The target is a DUF4404 domain-containing protein from Thalassospira.

Target sequence: MSDLTNMIAAAIEAFNTIDAKYQMADINTQAKLSDTRNQAATALVKLRDKQLEQDTSINEADIAEMDQLTAQIKNGAALQKDFADFLGILAKYVAV

Starting antibody Fv, with heavy (HC) and light (LC) chains each numbered sequentially: VH: EVQLVESGGGLVQPGGSLRLSCAASGFTDDIYFIHWVRQSPGKGLEWVARIIPLSDSTRYADSVKGRFTISADTSKNTAYLQMNSLRAEDTAIYYCSRNTVMTGQAMDYWGQGTLVTVSS VL: DIQMTQSPILLSASVGDRVTITCRASQDIGNQLAWYQQRTNGSPRLLIYSASNLHSGVPSRFSGSRSGTDFTLTISSLQPEDIADYYCQQTYSYPFTFGAGTKVEIK

This is the structural model for those sequences.
Amino acid sequence: MSDLTNMIAAAIEAFNTIDAKYQMADINTQAKLSDTRNQAATALVKLRDKQLEQDTSINEADIAEMDQLTAQIKNGAALQKDFADFLGILAKYVAV
Amino acid sequence: EVQLVESGGGLVQPGGSLRLSCAASGFTDDIYFIHWVRQSPGKGLEWVARIIPLSDSTRYADSVKGRFTISADTSKNTAYLQMNSLRAEDTAIYYCSRNTVMTGQAMDYWGQGTLVTVSS
Amino acid sequence: DIQMTQSPILLSASVGDRVTITCRASQDIGNQLAWYQQRTNGSPRLLIYSASNLHSGVPSRFSGSRSGTDFTLTISSLQPEDIADYYCQQTYSYPFTFGAGTKVEIK
Repeated sequence: MSDLTNMIAAAIEAFNTIDAKYQMADINTQAKLSDTRNQAATALVKLRDKQLEQDTSINEADIAEMDQLTAQIKNGAALQKDFADFLGILAKYVAV
Repeated sequence: EVQLVESGGGLVQPGGSLRLSCAASGFTDDIYFIHWVRQSPGKGLEWVARIIPLSDSTRYADSVKGRFTISADTSKNTAYLQMNSLRAEDTAIYYCSRNTVMTGQAMDYWGQGTLVTVSS
Repeated sequence: DIQMTQSPILLSASVGDRVTITCRASQDIGNQLAWYQQRTNGSPRLLIYSASNLHSGVPSRFSGSRSGTDFTLTISSLQPEDIADYYCQQTYSYPFTFGAGTKVEIK
């Protein structure tokens, strides 16, 4: 599989893990973080769209960092921190 | 208007310590990155460290790892660079800079810089 | 670390000239390259991000392009206020390394 395909898979898993925590949060937390969640979702969509462009170079270290983030999320890291770290990894590749 | 103002530079002997501050104002994004970048005649521009203040996620250049600590206090809109075990090669102008997720990892605003001189 | 080899070191040109500065990465970095301007006694200012995107407020005479690992900053018509040092930076892999710089002057 290409590095882009591997990054997209890692990013989908990380986003779904964060979003599951978001959906379980109270209504005030959801309202506070809704724009941040939308940025993360948009970043994922834009990353998937790069499969159509064929000139995307993914740094393999960023794939490993995304996998590490998924492990951190499952260990109860703060939701706002999770979205910030997710966007921090993707910021090289997409603008949201 | 986005502004970054560095302070805390000065003259220090080898092995000494300094703490630099980067006071930020005018930011509208919750998610942003603060970098320290230094500039010297011998090495030119050199990236030093980065923090994501919202998450406290940090990265360091190998040349400073273990000696420098980047941190942030979001209640004061200020980032810090604690520099320990200073060496002559750490002599430089230190800039803080930022980016958001809008410009990739390119640093869209920079402070004026603060001079650090490490000399015996 | 990724080395960024910038050329020329010094560029002398006349007002109105088209000037070109190049930067070569030591490995593939995709589009992960920024260009900065630094005037005498000033701080770096972002011109171009992601190889070819013009930053807000930067004059349209500035442009960036990529061919493989070779990156080019172009000033279509040099102005007196463009006297500065110019730096490329890769943003692909930590540490984010810079080129050595190009001094642009008016002859």

All structures and binding outcomes here are computed predictions, not measurements.

## Step 1: HC 33 and 106

HC phenylalanine 33 changes to leucine, and HC alanine 106 to valine. Phe33 rests on target Gly88 and Ala91; Ala106 has no steady target contact. With these mutations, predicted affinity falls sharply.

The variant cannot be placed reliably on the target. The small helical residues beneath Phe33 may suit a flat ring better than a branched chain, though Val106 could share the blame.

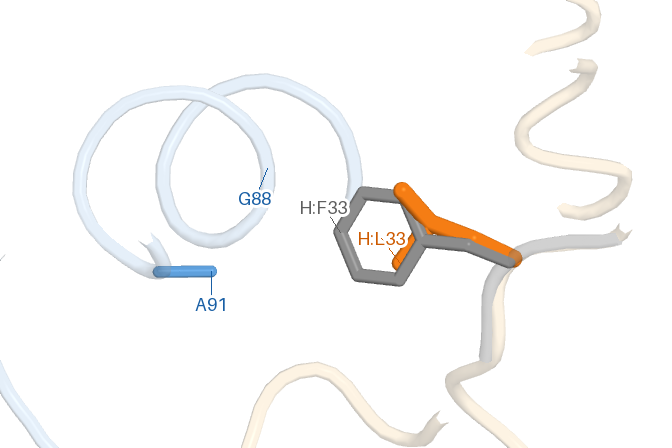
HC phenylalanine 33 (gray) to leucine (orange), overlaid on the parent's pose, with target Gly88 and Ala91 (blue). In every panel, a dashed line is a polar contact in that particular model; some don't hold up in repeat predictions, and the text doesn't count them.

## Step 2: LC 91

LC threonine 91, which only grazes target Lys92, changes to glycine. The variant's predicted affinity comes out far behind the parent's.

No dependable binding mode emerges. So faint a contact does not explain the loss; glycine may loosen CDR-L3, which presents LC Tyr92 and Phe96 to the target.

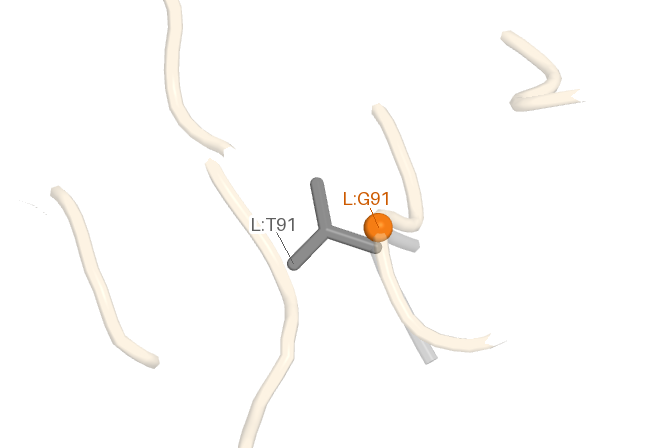
LC threonine 91 to glycine, with no target residue near enough to draw.

## Step 3: LC 32

LC glutamine 32 changes to arginine. The glutamine lies against target Lys92 and hydrogen-bonds to its backbone. The mutation is predicted to make the antibody a weaker binder than the parent.

Arg32 touches target Lys92 and Tyr93, and HC Met102 reaches target Val96, but the hydrogen bond is gone. That loss, or a positive charge beside the lysine, may outweigh the added packing.

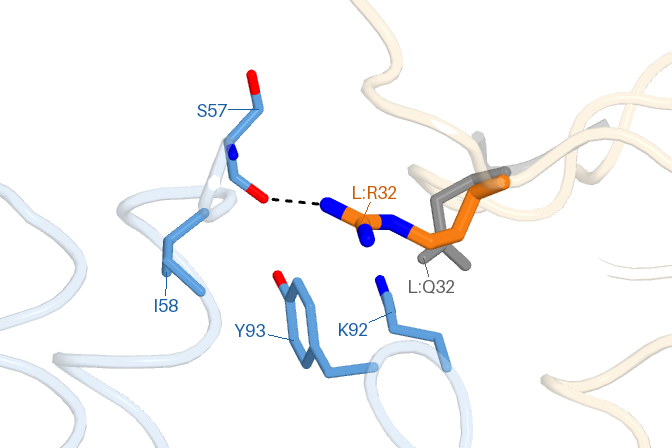
LC glutamine 32 to arginine, with target Ser57, Ile58, Lys92 and Tyr93.

## Step 4: HC 55 and 101

HC serine 55 changes to arginine, and HC valine 101 to histidine. Ser55 touches target Lys81 and hydrogen-bonds to Asp85, while Val101 sits against target Ala91 and Val96. The computed effect on binding is strongly detrimental.

The complex becomes too uncertain to interpret. Both replacements are bulkier, and either could crowd a close-fitting site.

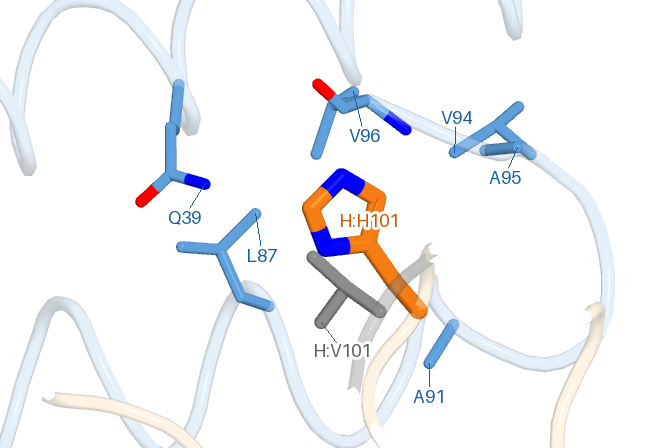
HC valine 101 to histidine, overlaid on the parent's pose, near target Leu87, Ala91 and Val96.

## Step 5: HC 104

HC glycine 104, in CDR-H3 and just brushing target Ala91, changes to alanine. With this mutation, affinity is expected to increase, and the variant becomes the parent.

Ala104 meets target Ala95, and HC Val101 gains target Leu87. Meanwhile HC Leu54 leaves target Ala84, and LC Tyr92 loses its backbone hydrogen bond to target Asn59. The methyl group probably helps by covering nonpolar surface, and may also steady the loop.

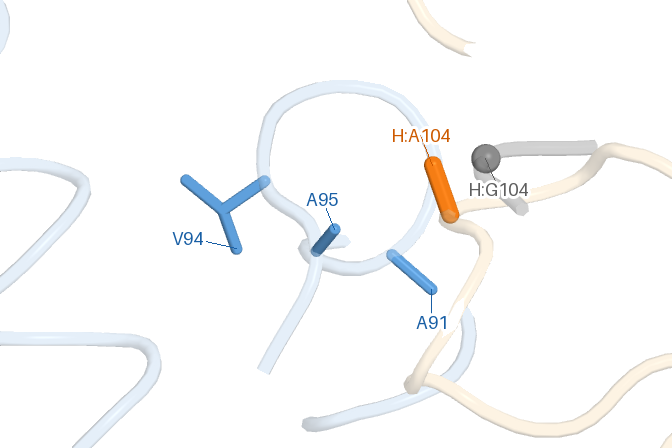
HC glycine 104 to alanine, with target Ala91, Val94 and Ala95.

## Step 6: HC 55

HC serine 55, which contacts target Lys81 and hydrogen-bonds to Asp85, changes to threonine. Set against the parent, the variant falls far behind in modelled affinity.

Thr55 touches both residues but forms no hydrogen bond. HC Ile31 loses target Thr36 and Leu87, and HC Val101 also loses Leu87, although LC Arg66 gains a bond to the backbone of target Asp55. The extra methyl may turn the hydroxyl away and nudge the HC off the helix.

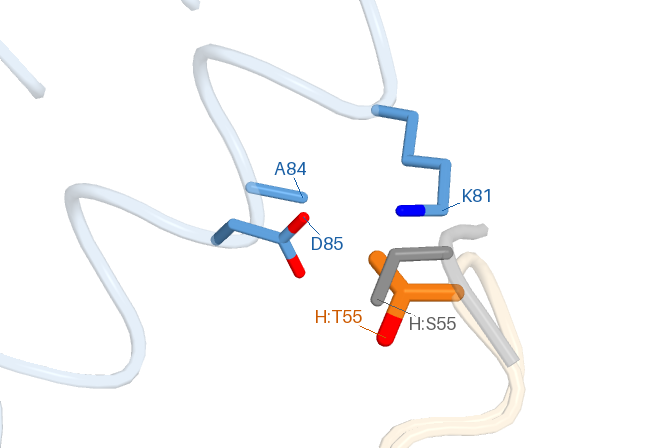
HC serine 55 to threonine, with target Lys81, Ala84 and Asp85.

## Step 7: HC 55, LC 28 and 91

The mutations are HC serine 55 to aspartate, LC aspartate 28 to lysine and LC threonine 91 to valine. Ser55 hydrogen-bonds to target Asp85 and Asp28 to target Ser57, while Thr91 skims target Lys92. Together they are predicted to render the antibody a much weaker binder.

No clear docking results. Aspartate would probably repel target Asp85, but the LC mutations may contribute too.

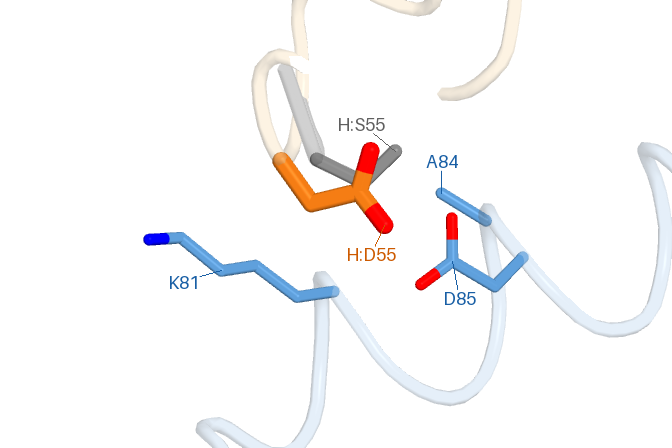
HC serine 55 to aspartate, overlaid on the parent's pose, with target Lys81, Ala84 and Asp85.

## Step 8: HC 29 and 104

HC aspartate 29 changes to asparagine, and HC alanine 104 to methionine. Asp29 scarcely reaches target Gln39, and Ala104 rests on target Ala95. The predicted effect on binding is favorable, and both mutations carry forward.

Met104 stretches across target Tyr93, Val94 and Ala95, and LC Tyr92 recovers its backbone bond to target Asn59. Asn29 makes no lasting contact. A flexible hydrophobic chain plausibly suits the end of this helix, although removing the negative charge could also help.

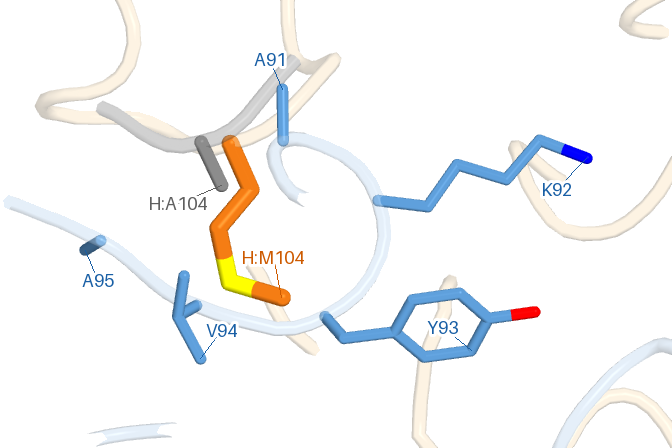
HC alanine 104 to methionine, with target Ala91 through Ala95.

## Step 9: HC 33 and LC 92

HC phenylalanine 33 changes to tryptophan, and LC tyrosine 92 to isoleucine. Phe33 covers target Gly88 and Ala91. Tyr92 lies along target Ser57, Ile58 and Asn59, hydrogen-bonding to the Ile58 backbone. With this pair, affinity is expected to decrease.

Trp33 adds target Leu87. Ile92 keeps its backbone bonds to target Asn59 and Lys92 but packs only against Ser57. HC Gln105 loses target Ala91, and LC Gln32 loses target Tyr93. Poorer coverage of the target loop is a likely cost, though tryptophan's bulk may also disturb the fit.

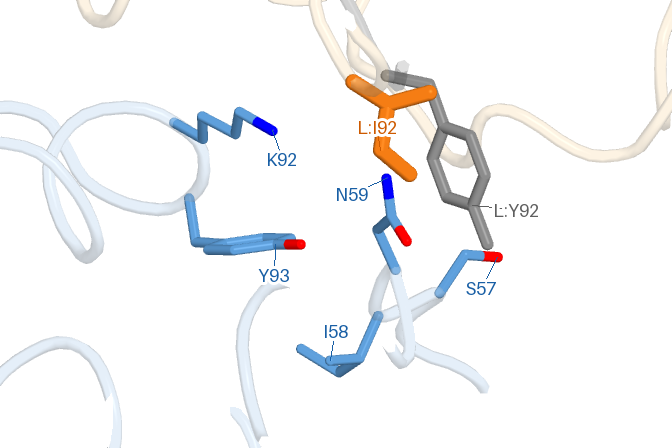
LC tyrosine 92 to isoleucine, with target Ser57 through Asn59, Lys92 and Tyr93.

## Step 10: HC 31 and 102, LC 53

The mutations are HC isoleucine 31 to phenylalanine, HC methionine 102 to serine and LC asparagine 53 to serine. Ile31 contacts target Thr36, Ala84 and Leu87; Met102 grazes target Ala95 and Val96; Asn53 has no stable target contact. The variant's predicted affinity comes out ahead, making it the new parent.

Phe31 trades target Thr36 for Gly88. HC Leu54 regains target Ala84 and bonds through its backbone to Gln80. Both serines remain peripheral. The ring may seat better on the helix, but its contribution is not isolated.

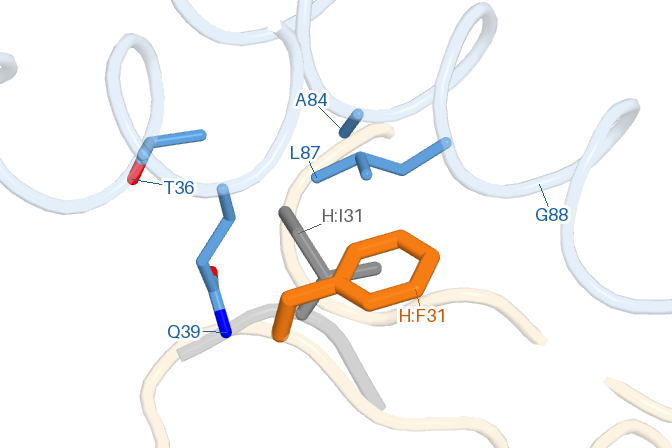
HC isoleucine 31 to phenylalanine, with target Thr36, Gln39, Ala84, Leu87 and Gly88.

## Step 11: HC 104

HC methionine 104, spanning target Tyr93 through Ala95, changes back to alanine. This is predicted to leave the antibody a weaker binder than the parent.

Ala104 makes only glancing contacts. LC Gln32 gains a hydrogen bond to the target Lys92 backbone, and LC Arg66 a salt bridge to target Asp55, yet these apparently do not compensate. This single reversal suggests that methionine's packing matters in its own right.

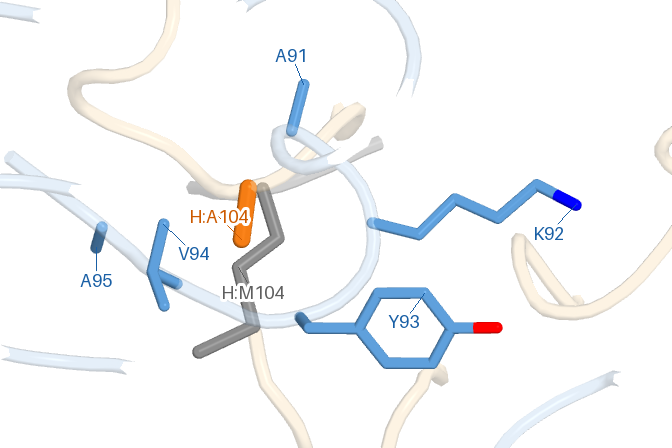
HC methionine 104 to alanine, with target Ala91 through Ala95.

## Step 12: HC 55 and 105

HC serine 55 changes to aspartate, and HC glutamine 105 to asparagine. Ser55 engages target Lys81 and Asp85, while Gln105 leans on target Ala91 and Lys92. The modelled effect on binding is severely detrimental.

The variant finds no convincing position on the target. Repulsion from target Asp85 is again plausible, and the shorter Asn105 may lack the necessary reach.

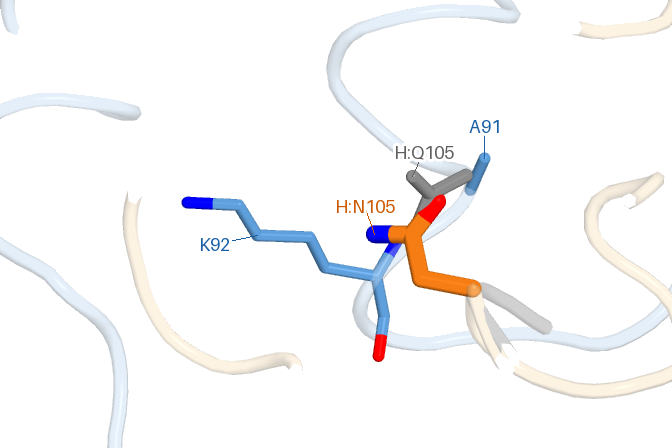
HC glutamine 105 to asparagine, overlaid on the parent's pose, with target Ala91 and Lys92.

## Step 13: HC 105 and LC 30

HC glutamine 105 changes to valine, and LC glycine 30 to glutamate. Gln105 contacts target Ala91 and Lys92; Gly30 brushes target Ser57. With both in place, affinity is predicted to drop.

Val105 retains that packing and adds a backbone-to-backbone bond with target Ala91. Glu30 touches target Thr56 and Ser57, bonding to the latter's backbone. However, LC Asp28 loses its bond to Ser57, and LC Tyr92 comes off target Ser57 and Ile58. Glutamate may be displacing better partners for this loop, though valine's share is unknown.

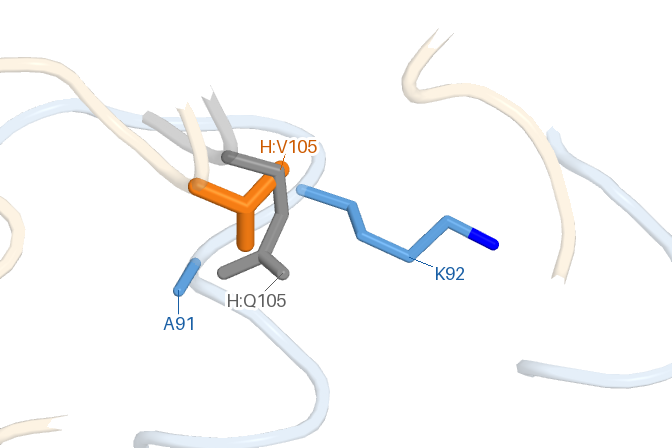
HC glutamine 105 to valine, with target Ala91 and Lys92.

## Step 14: HC 31 and 57

HC phenylalanine 31 changes to serine, and HC serine 57 to proline. Phe31 covers target Ala84, Leu87 and Gly88, while HC Ser57 lightly touches target Asp85. The variant's computed affinity trails the parent's by a wide margin.

Its placement is unresolved. Serine gives up a broad hydrophobic surface, and proline could distort CDR-H2 near HC Ser55.

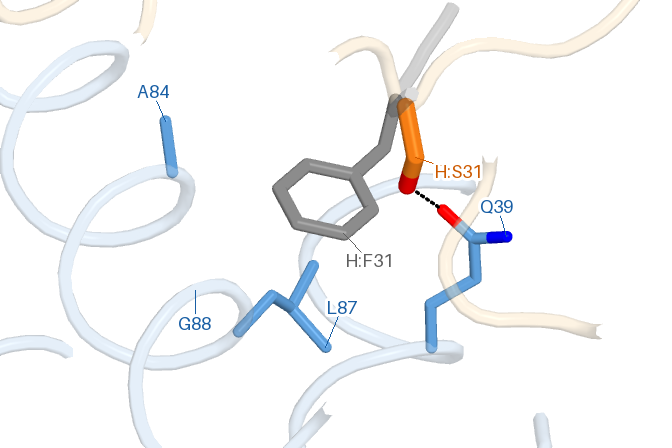
HC phenylalanine 31 to serine, with target Gln39, Ala84, Leu87 and Gly88.

## Step 15: HC 52 and LC 92

HC isoleucine 52 changes to phenylalanine, and LC tyrosine 92 to arginine. Ile52 skims target Ala84 and Gly88; Tyr92 lines target Ser57 through Asn59. The pair is expected to make the antibody bind far less tightly.

No trustworthy complex emerges. Phenylalanine may overfill the space beside the helix, while arginine replaces a ring with positive charge near target Lys92.

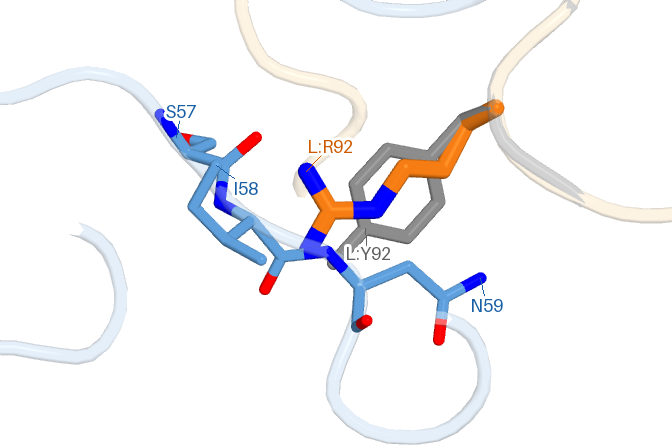
LC tyrosine 92 to arginine, overlaid on the parent's pose, with target Ser57, Ile58 and Asn59.

## Step 16: HC 104 and 108, LC 92

The mutations are HC methionine 104 to alanine, HC aspartate 108 to glutamate and LC tyrosine 92 to phenylalanine. Met104 covers target Tyr93 through Ala95, Asp108 has no steady target contact, and Tyr92 follows target Ser57 through Asn59. The predicted effect on binding is roughly neutral, so the parent stays.

Phe92 preserves tyrosine's contacts, suggesting the hydroxyl is dispensable. Ala104 again only grazes the target, and Glu108 stays clear. Since alanine alone fares worse in step 11, the other mutations may offset it, but the contacts do not show how.

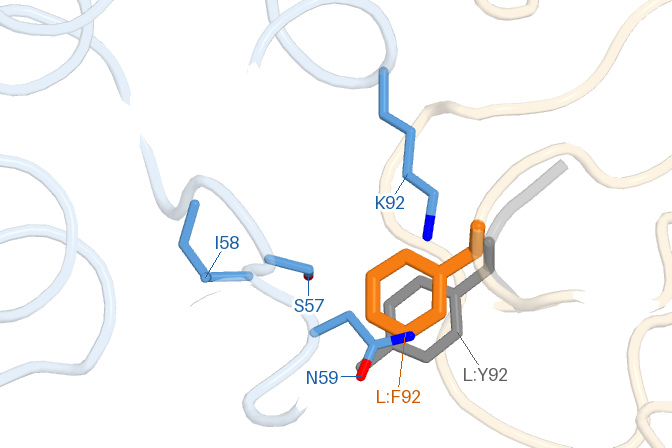
LC tyrosine 92 to phenylalanine, with target Ser57 through Asn59 and Lys92.

## The resulting design

The step 10 variant is the best overall, with predicted binding far better than the starting design's. It carries HC Asn29, Phe31, Ser102 and Met104, plus LC Ser53.

Final sequence: VH: EVQLVESGGGLVQPGGSLRLSCAASGFTNDFYFIHWVRQSPGKGLEWVARIIPLSDSTRYADSVKGRFTISADTSKNTAYLQMNSLRAEDTAIYYCSRNTVSTMQAMDYWGQGTLVTVSS VL: DIQMTQSPILLSASVGDRVTITCRASQDIGNQLAWYQQRTNGSPRLLIYSASSLHSGVPSRFSGSRSGTDFTLTISSLQPEDIADYYCQQTYSYPFTFGAGTKVEIK

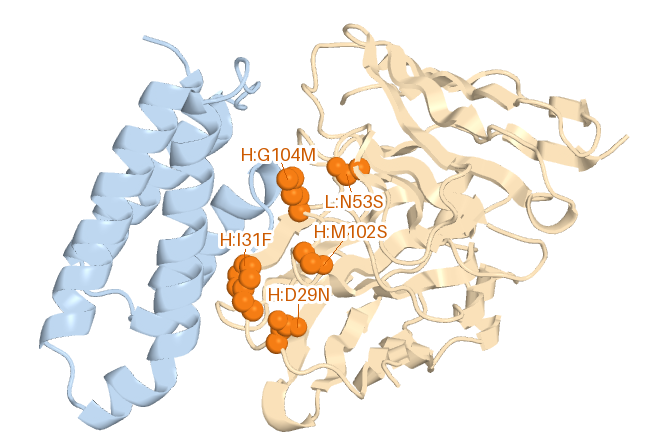
The final complex, with the target pale blue, the binder pale orange and side chains changed from the start as orange spheres.

## What the predictions favor

The predictions favor hydrophobic coverage of the target helix around Ala84, Leu87, Gly88 and Ala91, supplied by phenylalanines at HC 31 and 33 and flanked by HC Leu54 and Val101. At HC 104, methionine's long nonpolar chain is preferred over target Tyr93 through Ala95. LC 92 appears to want an aromatic ring along target Ser57 through Asn59. Of these preferences, only the one at HC 104 rests on single mutations.

Among polar residues, they favor a small hydrogen-bond donor, serine, at HC 55 opposite target Asp85, glutamine over arginine at LC 32, and threonine over glycine at LC 91. The best design also keeps HC Gln105 and LC Phe96 against target Lys92, LC Asp28 bonded to target Ser57, and the untested HC Arg59 salt bridge to target Glu65.

They argue against bulk or charge at HC 55, positive charge beside target Lys92, and new contacts that displace existing ones along the target's Ser57 loop.